Designing a nanobody against a bacterial DUF5659 domain

The target is a bacterial DUF5659 domain-containing protein, possibly just one domain of it: MIKTFQTLDLYLSAFLSLQGISPNLKINGNKVVFLFDASDQLYKLLADFNSNISIPVTDFCTAIKILRGQMITMRGQR

The starting binder is a nanobody (VHH): EVQLVESGGGLVQAGGFLRLSCELRGSNFLLAAMAWFRQAPGKEREFVAGMFLRTTYAEFVKGRFTISRDNAKSTVYLQMSSLKPEDTAIYFCARGRAYRNLDDPSSMQYWGRGTQVTVSS

The predicted pose of the binder on its target:
């Protein structure tokens, strides 16, 4: 049985995507939720995110734009 | 279970073209780091092209092959043109562990079974 980690946080989700953990997006009511498979790797990355680590800023911004675009697409297909 | 399903290989004459496809099943494709490798008989598996936020190509294929993706179909493509007999190999699709080192086979988390490309003179 695989547990899932869910979040509404676009920035966290973009960070996780850069680190190789791809999100699934789901509509819950009028909100888009980002879903990830829970794992030891995920929890280590959550700690990294909260520790203000360095990442390639342009890549991070690009990942944010892609996820935001997908959110808009899903809300339009409701 | 994660699966990578390649298709589009075959026999083609020199100077011809092919489009390889690779569908990712059982894992999220959005922002997945994807790569193509190839292996000729008696040689090591070598990097061809990779794609995450931007594309990277091995020097020998730059200008002849193009990697692209279709997120709606969970599919990555390799458009191959100006094919040469030395391009004859099994082409493998792979999914990377992270956005870096897409040219390193040890950085790949999942591999497809490969699709044969044969270029006749």
């Amino acid at each position: 049985m695989i547990k899932t980690f869910q979040t509404l946080d676009l920035y966290l989700s973009a960070f996780l995507s850069l680190q190789g953990i791809s999100p699934n997006l789901k509509i819950n009511g009028n909100k888009v939720v980002f879903l990830f498979d829970a794992s030891d790797q995920l929890y280590k990355l959550l700690a990294d995110f909260n520790s203000n680590i360095s990442i390639p800023v342009t890549d991070f911004c690009t990942a944010i734009k892609i996820l935001r675009g997908q959110m808009i697409t899903m809300r339009g297909q409701r | 279970e994660v699966q990578l399903v390649e298709s589009g290989g075959g026999l083609v004459q020199a100077g011809g073209f092919l489009r390889l496809s690779c569908e990712l099943r059982g894992s999220n494709f959005l922002l997945a780091a994807m790569a193509w490798f190839r292996q000729a008989p008696g040689k090591e598996r070598e990097f061809v092209a990779g794609m995450f936020l931007r594309t990277t190509y091995a020097e020998f294929v730059k200008g002849r092959f193009t990697i692209s993706r279709d997120n709606a179909k969970s599919t990555v493509y390799l458009q191959m043109s100006s094919l040469k007999p030395e391009d004859t190999a099994i082409y493998f699709c792979a999914r990377g562990r992270a956005y870096r080192n897409l040219d390193d086979p040890s950085s790949m988390q999942y591999w497809g079974r490969g699709t044969q490309v044969t270029v006749s003179s």

The site on the target combines helical residues (S17 to Q19, Q41, D59, T62, A63, I66, L67, Q70), strand residues (T4, N24, L25, L35 to D37) and loop residues (G20, S22, P23, P56). Numbering runs sequentially along each chain, without an antibody scheme. All structures and binding changes here are computed, not measured.

Each trial edits the parent sequence, meaning the best binder so far. The first parent is the starting nanobody, which has no reliably modelled position on the target.

Trial 1 is F52V/Y99E, which, compared with the parent sequence, produces looser predicted binding. It replaces aromatic side chains in CDR2 and CDR3 with a small branched one and an acidic one. Neither binder docks convincingly, so contacts cannot explain the loss.

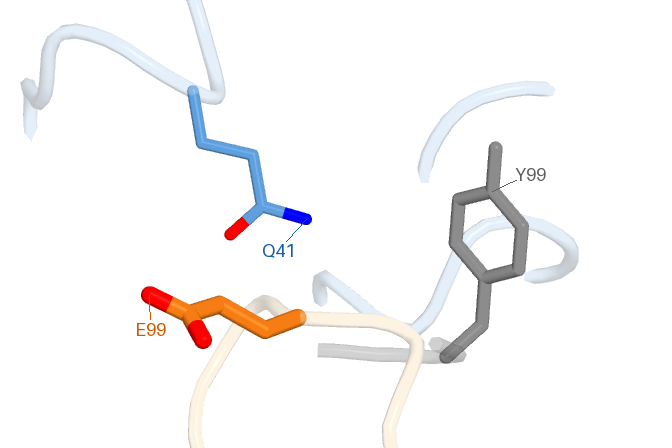
Y99E near target Q41, with the old binder laid onto the new pose, the old side chain gray, the new one orange and target residues blue. These views use one predicted model apiece and draw its polar contacts as dashes; the discussion ignores those that don't recur across predictions.

Trial 2 is L31A, and basically it pushes predicted binding downward. Trimming this CDR1 leucine to a methyl group removes hydrophobic surface. That may matter, but the binder's placement remains uncertain.

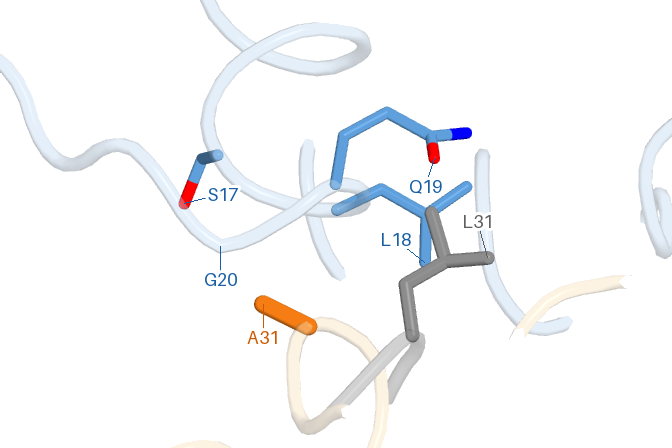
L31A near target S17, L18, Q19 and G20, with the old binder laid onto the new pose.

Trial 3, N28L/L53Y, leads to a predicted affinity loss. CDR1 trades an amide for a hydrocarbon side chain, and CDR2 gains a phenol ring. No dependable pose emerges, and the two effects cannot be separated.

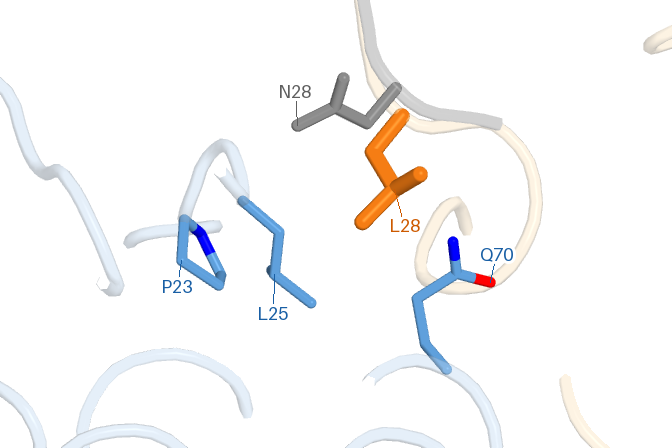
N28L near target P23, L25 and Q70, with the old binder laid onto the new pose.

Trial 4 applies N28D/A98G to the parent sequence and disfavors binding in the prediction. Aspartate adds a negative charge to CDR1, while glycine allows CDR3 more backbone freedom. The complex is again too uncertain to show which matters.

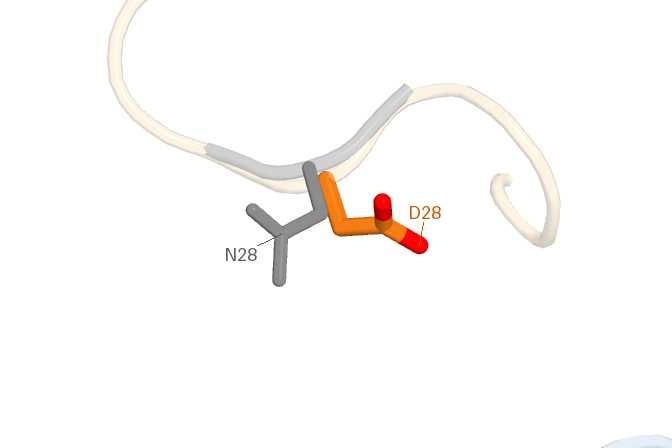
N28D, with the old binder laid onto the new pose and no target residue close enough to draw.

Trial 5, L30F, gives a binder predicted to be on par with the parent sequence. A defined pose does appear, in which CDR1's F30 rests against target I66, L67 and Q70 and its backbone hydrogen-bonds to target S22. A plausible set of contacts does not guarantee an improvement, and the edit is not kept.

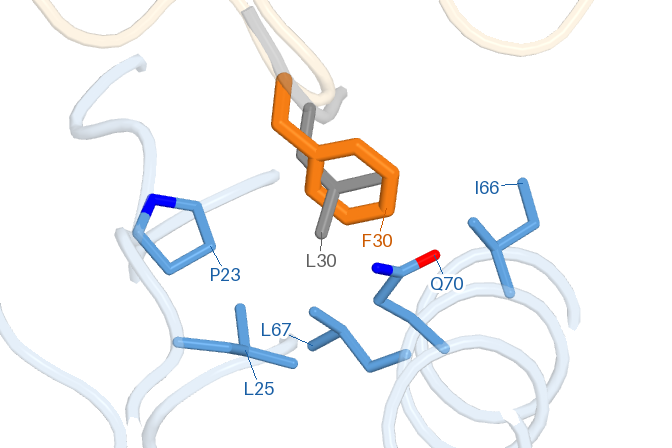
L30F with target P23, L25, I66, L67 and Q70.

Trial 6 is L53Q/R97L, which produces looser predicted binding than the parent sequence. A CDR2 leucine becomes polar, and CDR3 loses a positive charge. With no trustworthy pose before or after, the cause stays open.

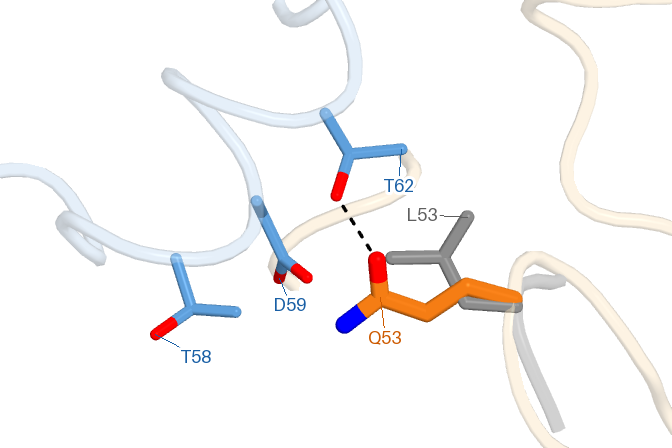
L53Q near target T58, D59 and T62, with the old binder laid onto the new pose.

Trial 7 is L53I, and basically it leaves predicted binding where it was. Isoleucine keeps the size and hydrophobicity of leucine but branches closer to the backbone. The model now places this CDR2 residue against target D59 and T62, yet the starting sequence remains the parent.

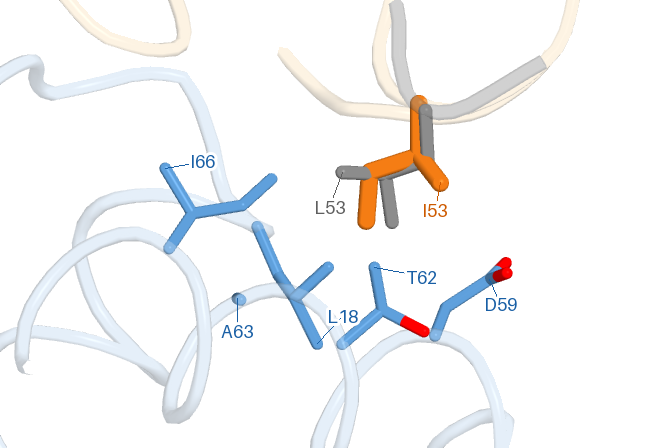
L53I with target L18, D59, T62, A63 and I66.

Trial 8, N28Y/N101G, leads to a predicted affinity gain. Where the parent had no settled pose, Y28 in CDR1 now lies against target S22, P23, N24 and F36. A broad aromatic ring suits the proline and phenylalanine surfaces at this meeting of loop and strands. G101 in CDR3 makes no lasting contact, although it could change the loop's shape, so the credit cannot be divided. Both edits enter the parent sequence.

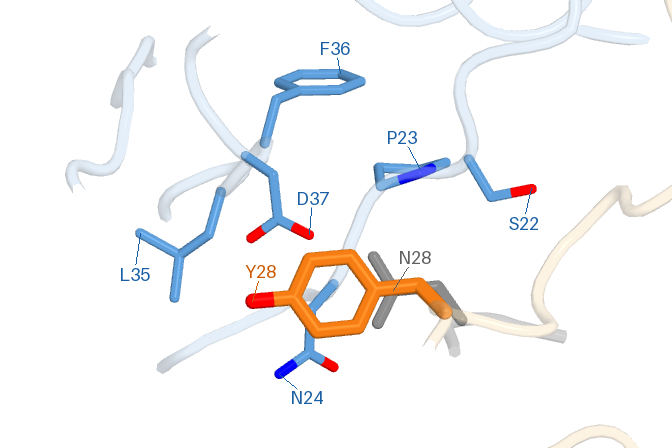
N28Y with target S22, P23, N24, L35, F36 and D37.

Trial 9 applies L53F/A98P to the parent sequence and strongly favors binding in the prediction. Binder L53 touched target D59 and T62, and F53 extends that contact to L18, A63 and I66. In CDR3, A98 touched target Q19, while P98 also reaches L18 and G20. Proline restricts the backbone and may hold the loop in a useful shape.

Elsewhere, binder Y28 gains target L35, binder L30 trades target Q70 for P23, and binder Y99 forms a hydrogen bond to target D59. Binder F52 loses target L18. This trial alone cannot say which edit helps, and both are carried forward.

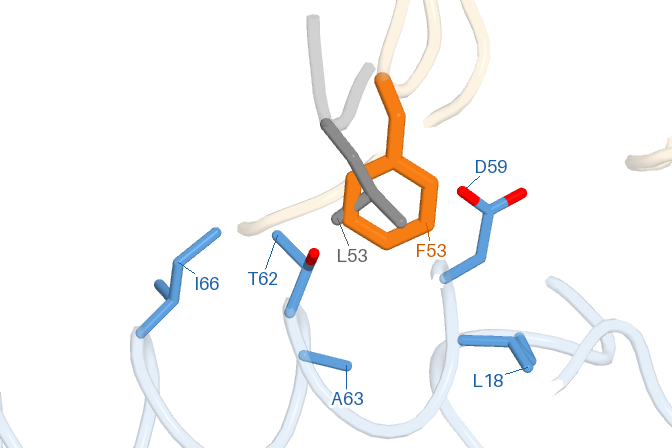
L53F with target L18, D59, T62, A63 and I66.

Trial 10, L31I, gives a binder predicted to be far looser than the parent sequence. Like leucine, I31 contacts target S17, I66 and L67, and it adds A63. Its neighbors, however, are disturbed. Binder Y28 loses target L35 and F36, and binder L30 gives up its backbone hydrogen bond to target S22 while picking up I66 and Q70. Branching next to the backbone probably shifts CDR1, which shows how a conservative edit can be costly beyond its own position.

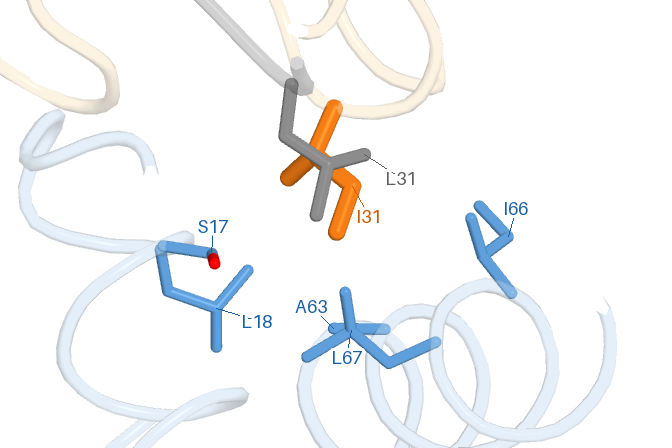
L31I with target S17, L18, A63, I66 and L67.

Trial 11 is Y28N/L30I, which produces much looser predicted binding than the parent sequence. Binder Y28 covered target S22, P23, N24, L35 and F36, with a backbone hydrogen bond to S22, whereas N28 only hydrogen-bonds to target Q70. Binder L30 touched target P23 and bonded to S22 through its backbone, whereas I30 rests on I66 instead.

Binder F52 regains target L18, but F53 loses it, and binder P98 leaves target Q19 and G20. CDR1 appears to have lost its hold on the target's loop and strands, though either edit could be responsible.

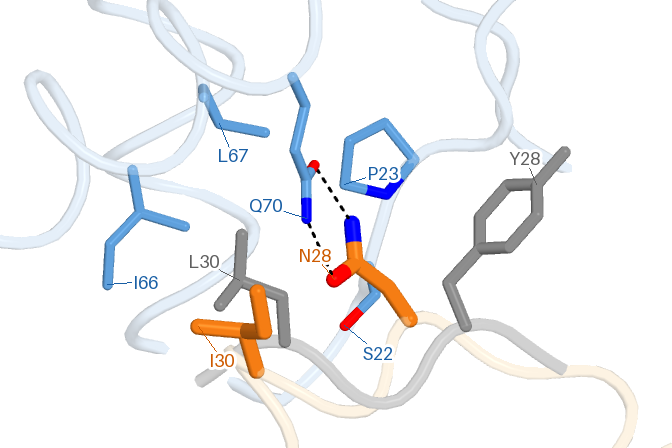
Y28N/L30I near target S22, P23, I66, L67 and Q70, with the old binder laid onto the new pose.

Trial 12 is F53W/Q109Y, and basically it pushes predicted binding far downward. Binder F53 sat against target L18, D59, T62, A63 and I66, while binder Q109 only grazed target Q41. With both enlarged, the binder can no longer be placed reliably. Tryptophan may be too bulky beside the target's helices, but the tyrosine could also contribute.

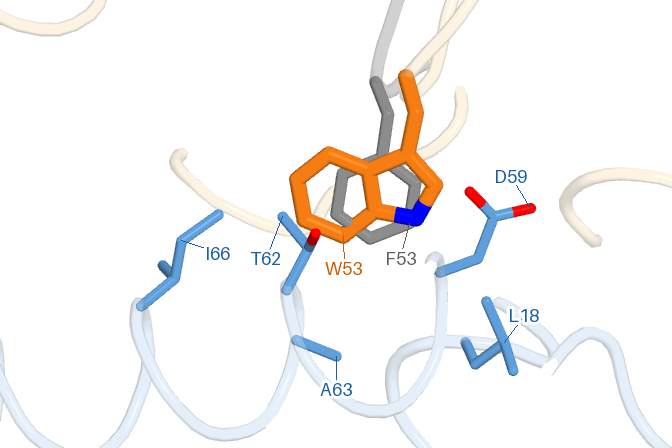
F53W with target L18, D59, T62, A63 and I66.

Trial 13, F53L, leads to a predicted affinity gain. The restored leucine keeps target D59 and T62 and gives up L18, A63 and I66. Meanwhile, binder F52 returns to target L18, and binder L30 gains target L67 and Q70. The backbone hydrogen bond from binder Y28 to target S22 disappears, as does the contact of binder P98 with target Q19. The smaller side chain may let its neighbors settle better, even though it touches less itself.

This variant becomes the parent sequence. It differs from the trial 8 binder only by A98P, so the proline can now be credited with the large predicted gain over that binder.

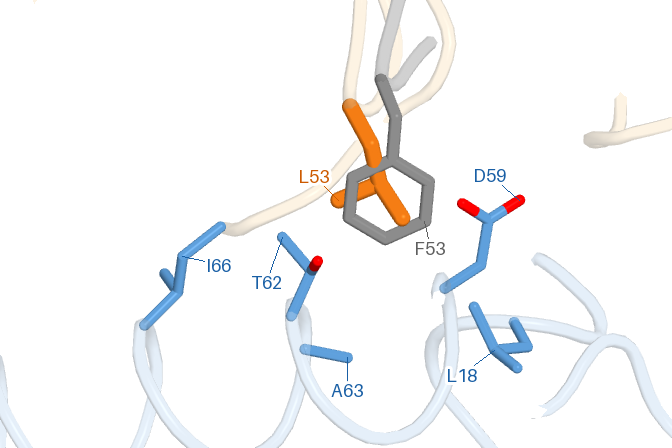
F53L with target L18, D59, T62, A63 and I66.

Trial 14 applies L30F/Y99S to the parent sequence and strongly disfavors binding in the prediction. Binder F30 keeps the backbone hydrogen bond to target S22 and the contacts with L67 and Q70, exchanging P23 for I66. In CDR3, Y99 lay against target L18, P56 and D59 and hydrogen-bonded to D59, whereas S99 merely brushes L18. Serine retains a hydroxyl but lacks the ring's surface and reach. That makes Y99S the likelier cause, although L30F was neutral only in a different parent and cannot be cleared.

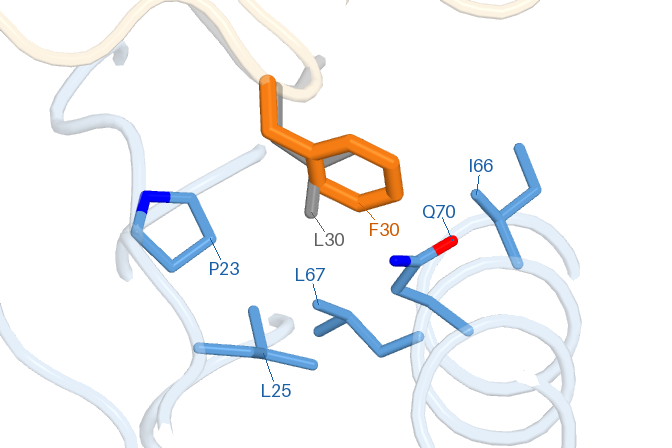
L30F with target P23, L25, I66, L67 and Q70.

Trial 15, Y28I, gives a binder predicted to be far looser than the parent sequence. Isoleucine still meets target S22, P23 and N24 but no longer reaches L35 and F36, and binder L30 loses target P23. This single edit isolates the value of the tyrosine. Hydrophobicity alone seems insufficient here, and the ring's length and flat shape probably let it span from the target's loop to its strand.

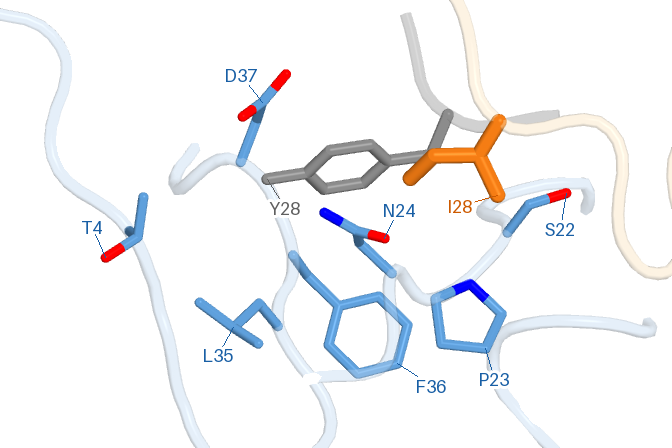
Y28I with target T4, S22, P23, N24, L35, F36 and D37.

Trial 16 is F29Q, which produces looser predicted binding than the parent sequence. Both the old and new CDR1 side chains hardly touch target S22, and binder Y28 even gains a backbone hydrogen bond to target N24. The contacts do not explain the loss. The phenylalanine may support the shape of the binder's own loop.

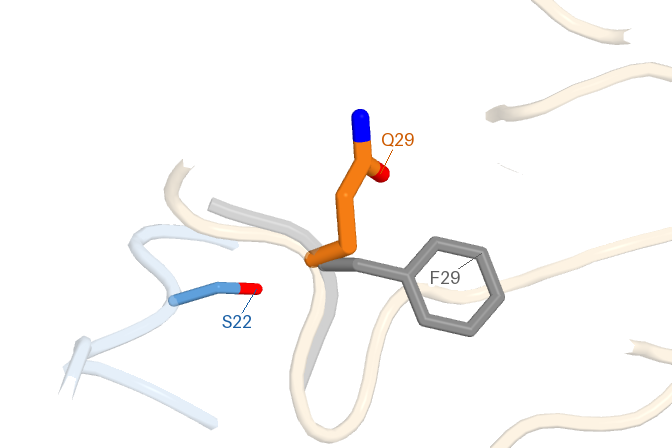
F29Q with target S22.

Trial 17 is R95W, and basically it pushes predicted binding sharply downward. Binder R95, in CDR3, donated a hydrogen bond to target S22, and with tryptophan there is no credible pose. A long, flexible polar side chain seems to suit this spot, where a rigid, bulky ring may both break the bond and crowd the interface.

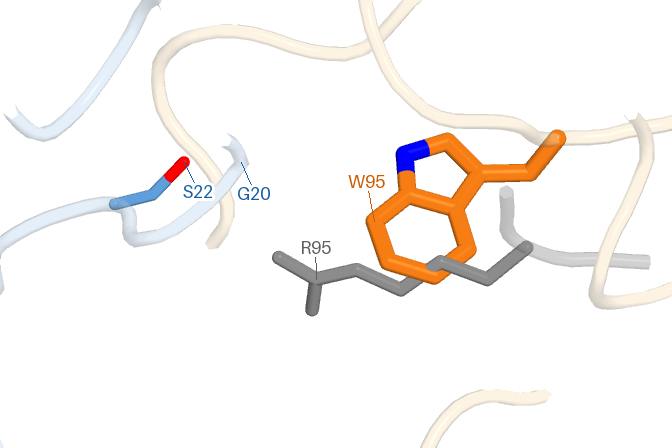
R95W with target G20 and S22.

The best design overall is the trial 13 binder, which carries N28Y/A98P/N101G relative to the start. It has a confidently modelled interface and is predicted to bind far better than the starting nanobody.

Its sequence is: EVQLVESGGGLVQAGGFLRLSCELRGSYFLLAAMAWFRQAPGKEREFVAGMFLRTTYAEFVKGRFTISRDNAKSTVYLQMSSLKPEDTAIYFCARGRPYRGLDDPSSMQYWGRGTQVTVSS

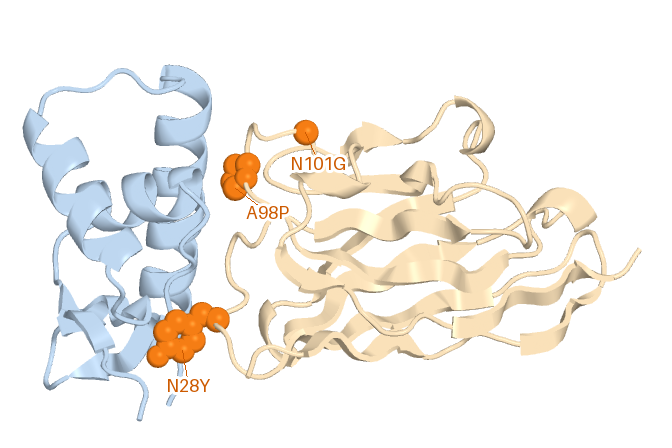
The whole final complex, with the target pale blue, the binder pale orange and side chains that differ from the start as orange spheres.

For this target, the predictions favor a CDR1 that bridges the loop, strands and helices. At binder position 28 they favor tyrosine, reaching from target S22, P23 and N24 to L35 and F36. Binder L30 hydrogen-bonds to target S22 through its backbone and touches P23, L67 and Q70, while binder L31 fits against target S17, I66 and L67. Binder F29 is worth keeping despite its minimal contact.

In CDR2, the predictions prefer leucine to phenylalanine at position 53, beside target D59 and T62. Binder F52 rests on target L18 and binder R54 forms a salt bridge with target D59, though neither is tested alone. In CDR3, they favor arginine at 95 to bond with target S22 and proline at 98 against target L18 and G20. Tyrosine at 99 probably matters too, covering target L18 and P56 while bonding to D59. The contribution of binder G101 remains unresolved.

The predictions argue against isoleucine at binder position 28 or 31, glutamine at 29 and tryptophan at 95. Paired edits also suggest caution with extra bulk at 53 and a short side chain at 99. Overall, they favor side chains that fit the target while leaving their neighbors' contacts intact.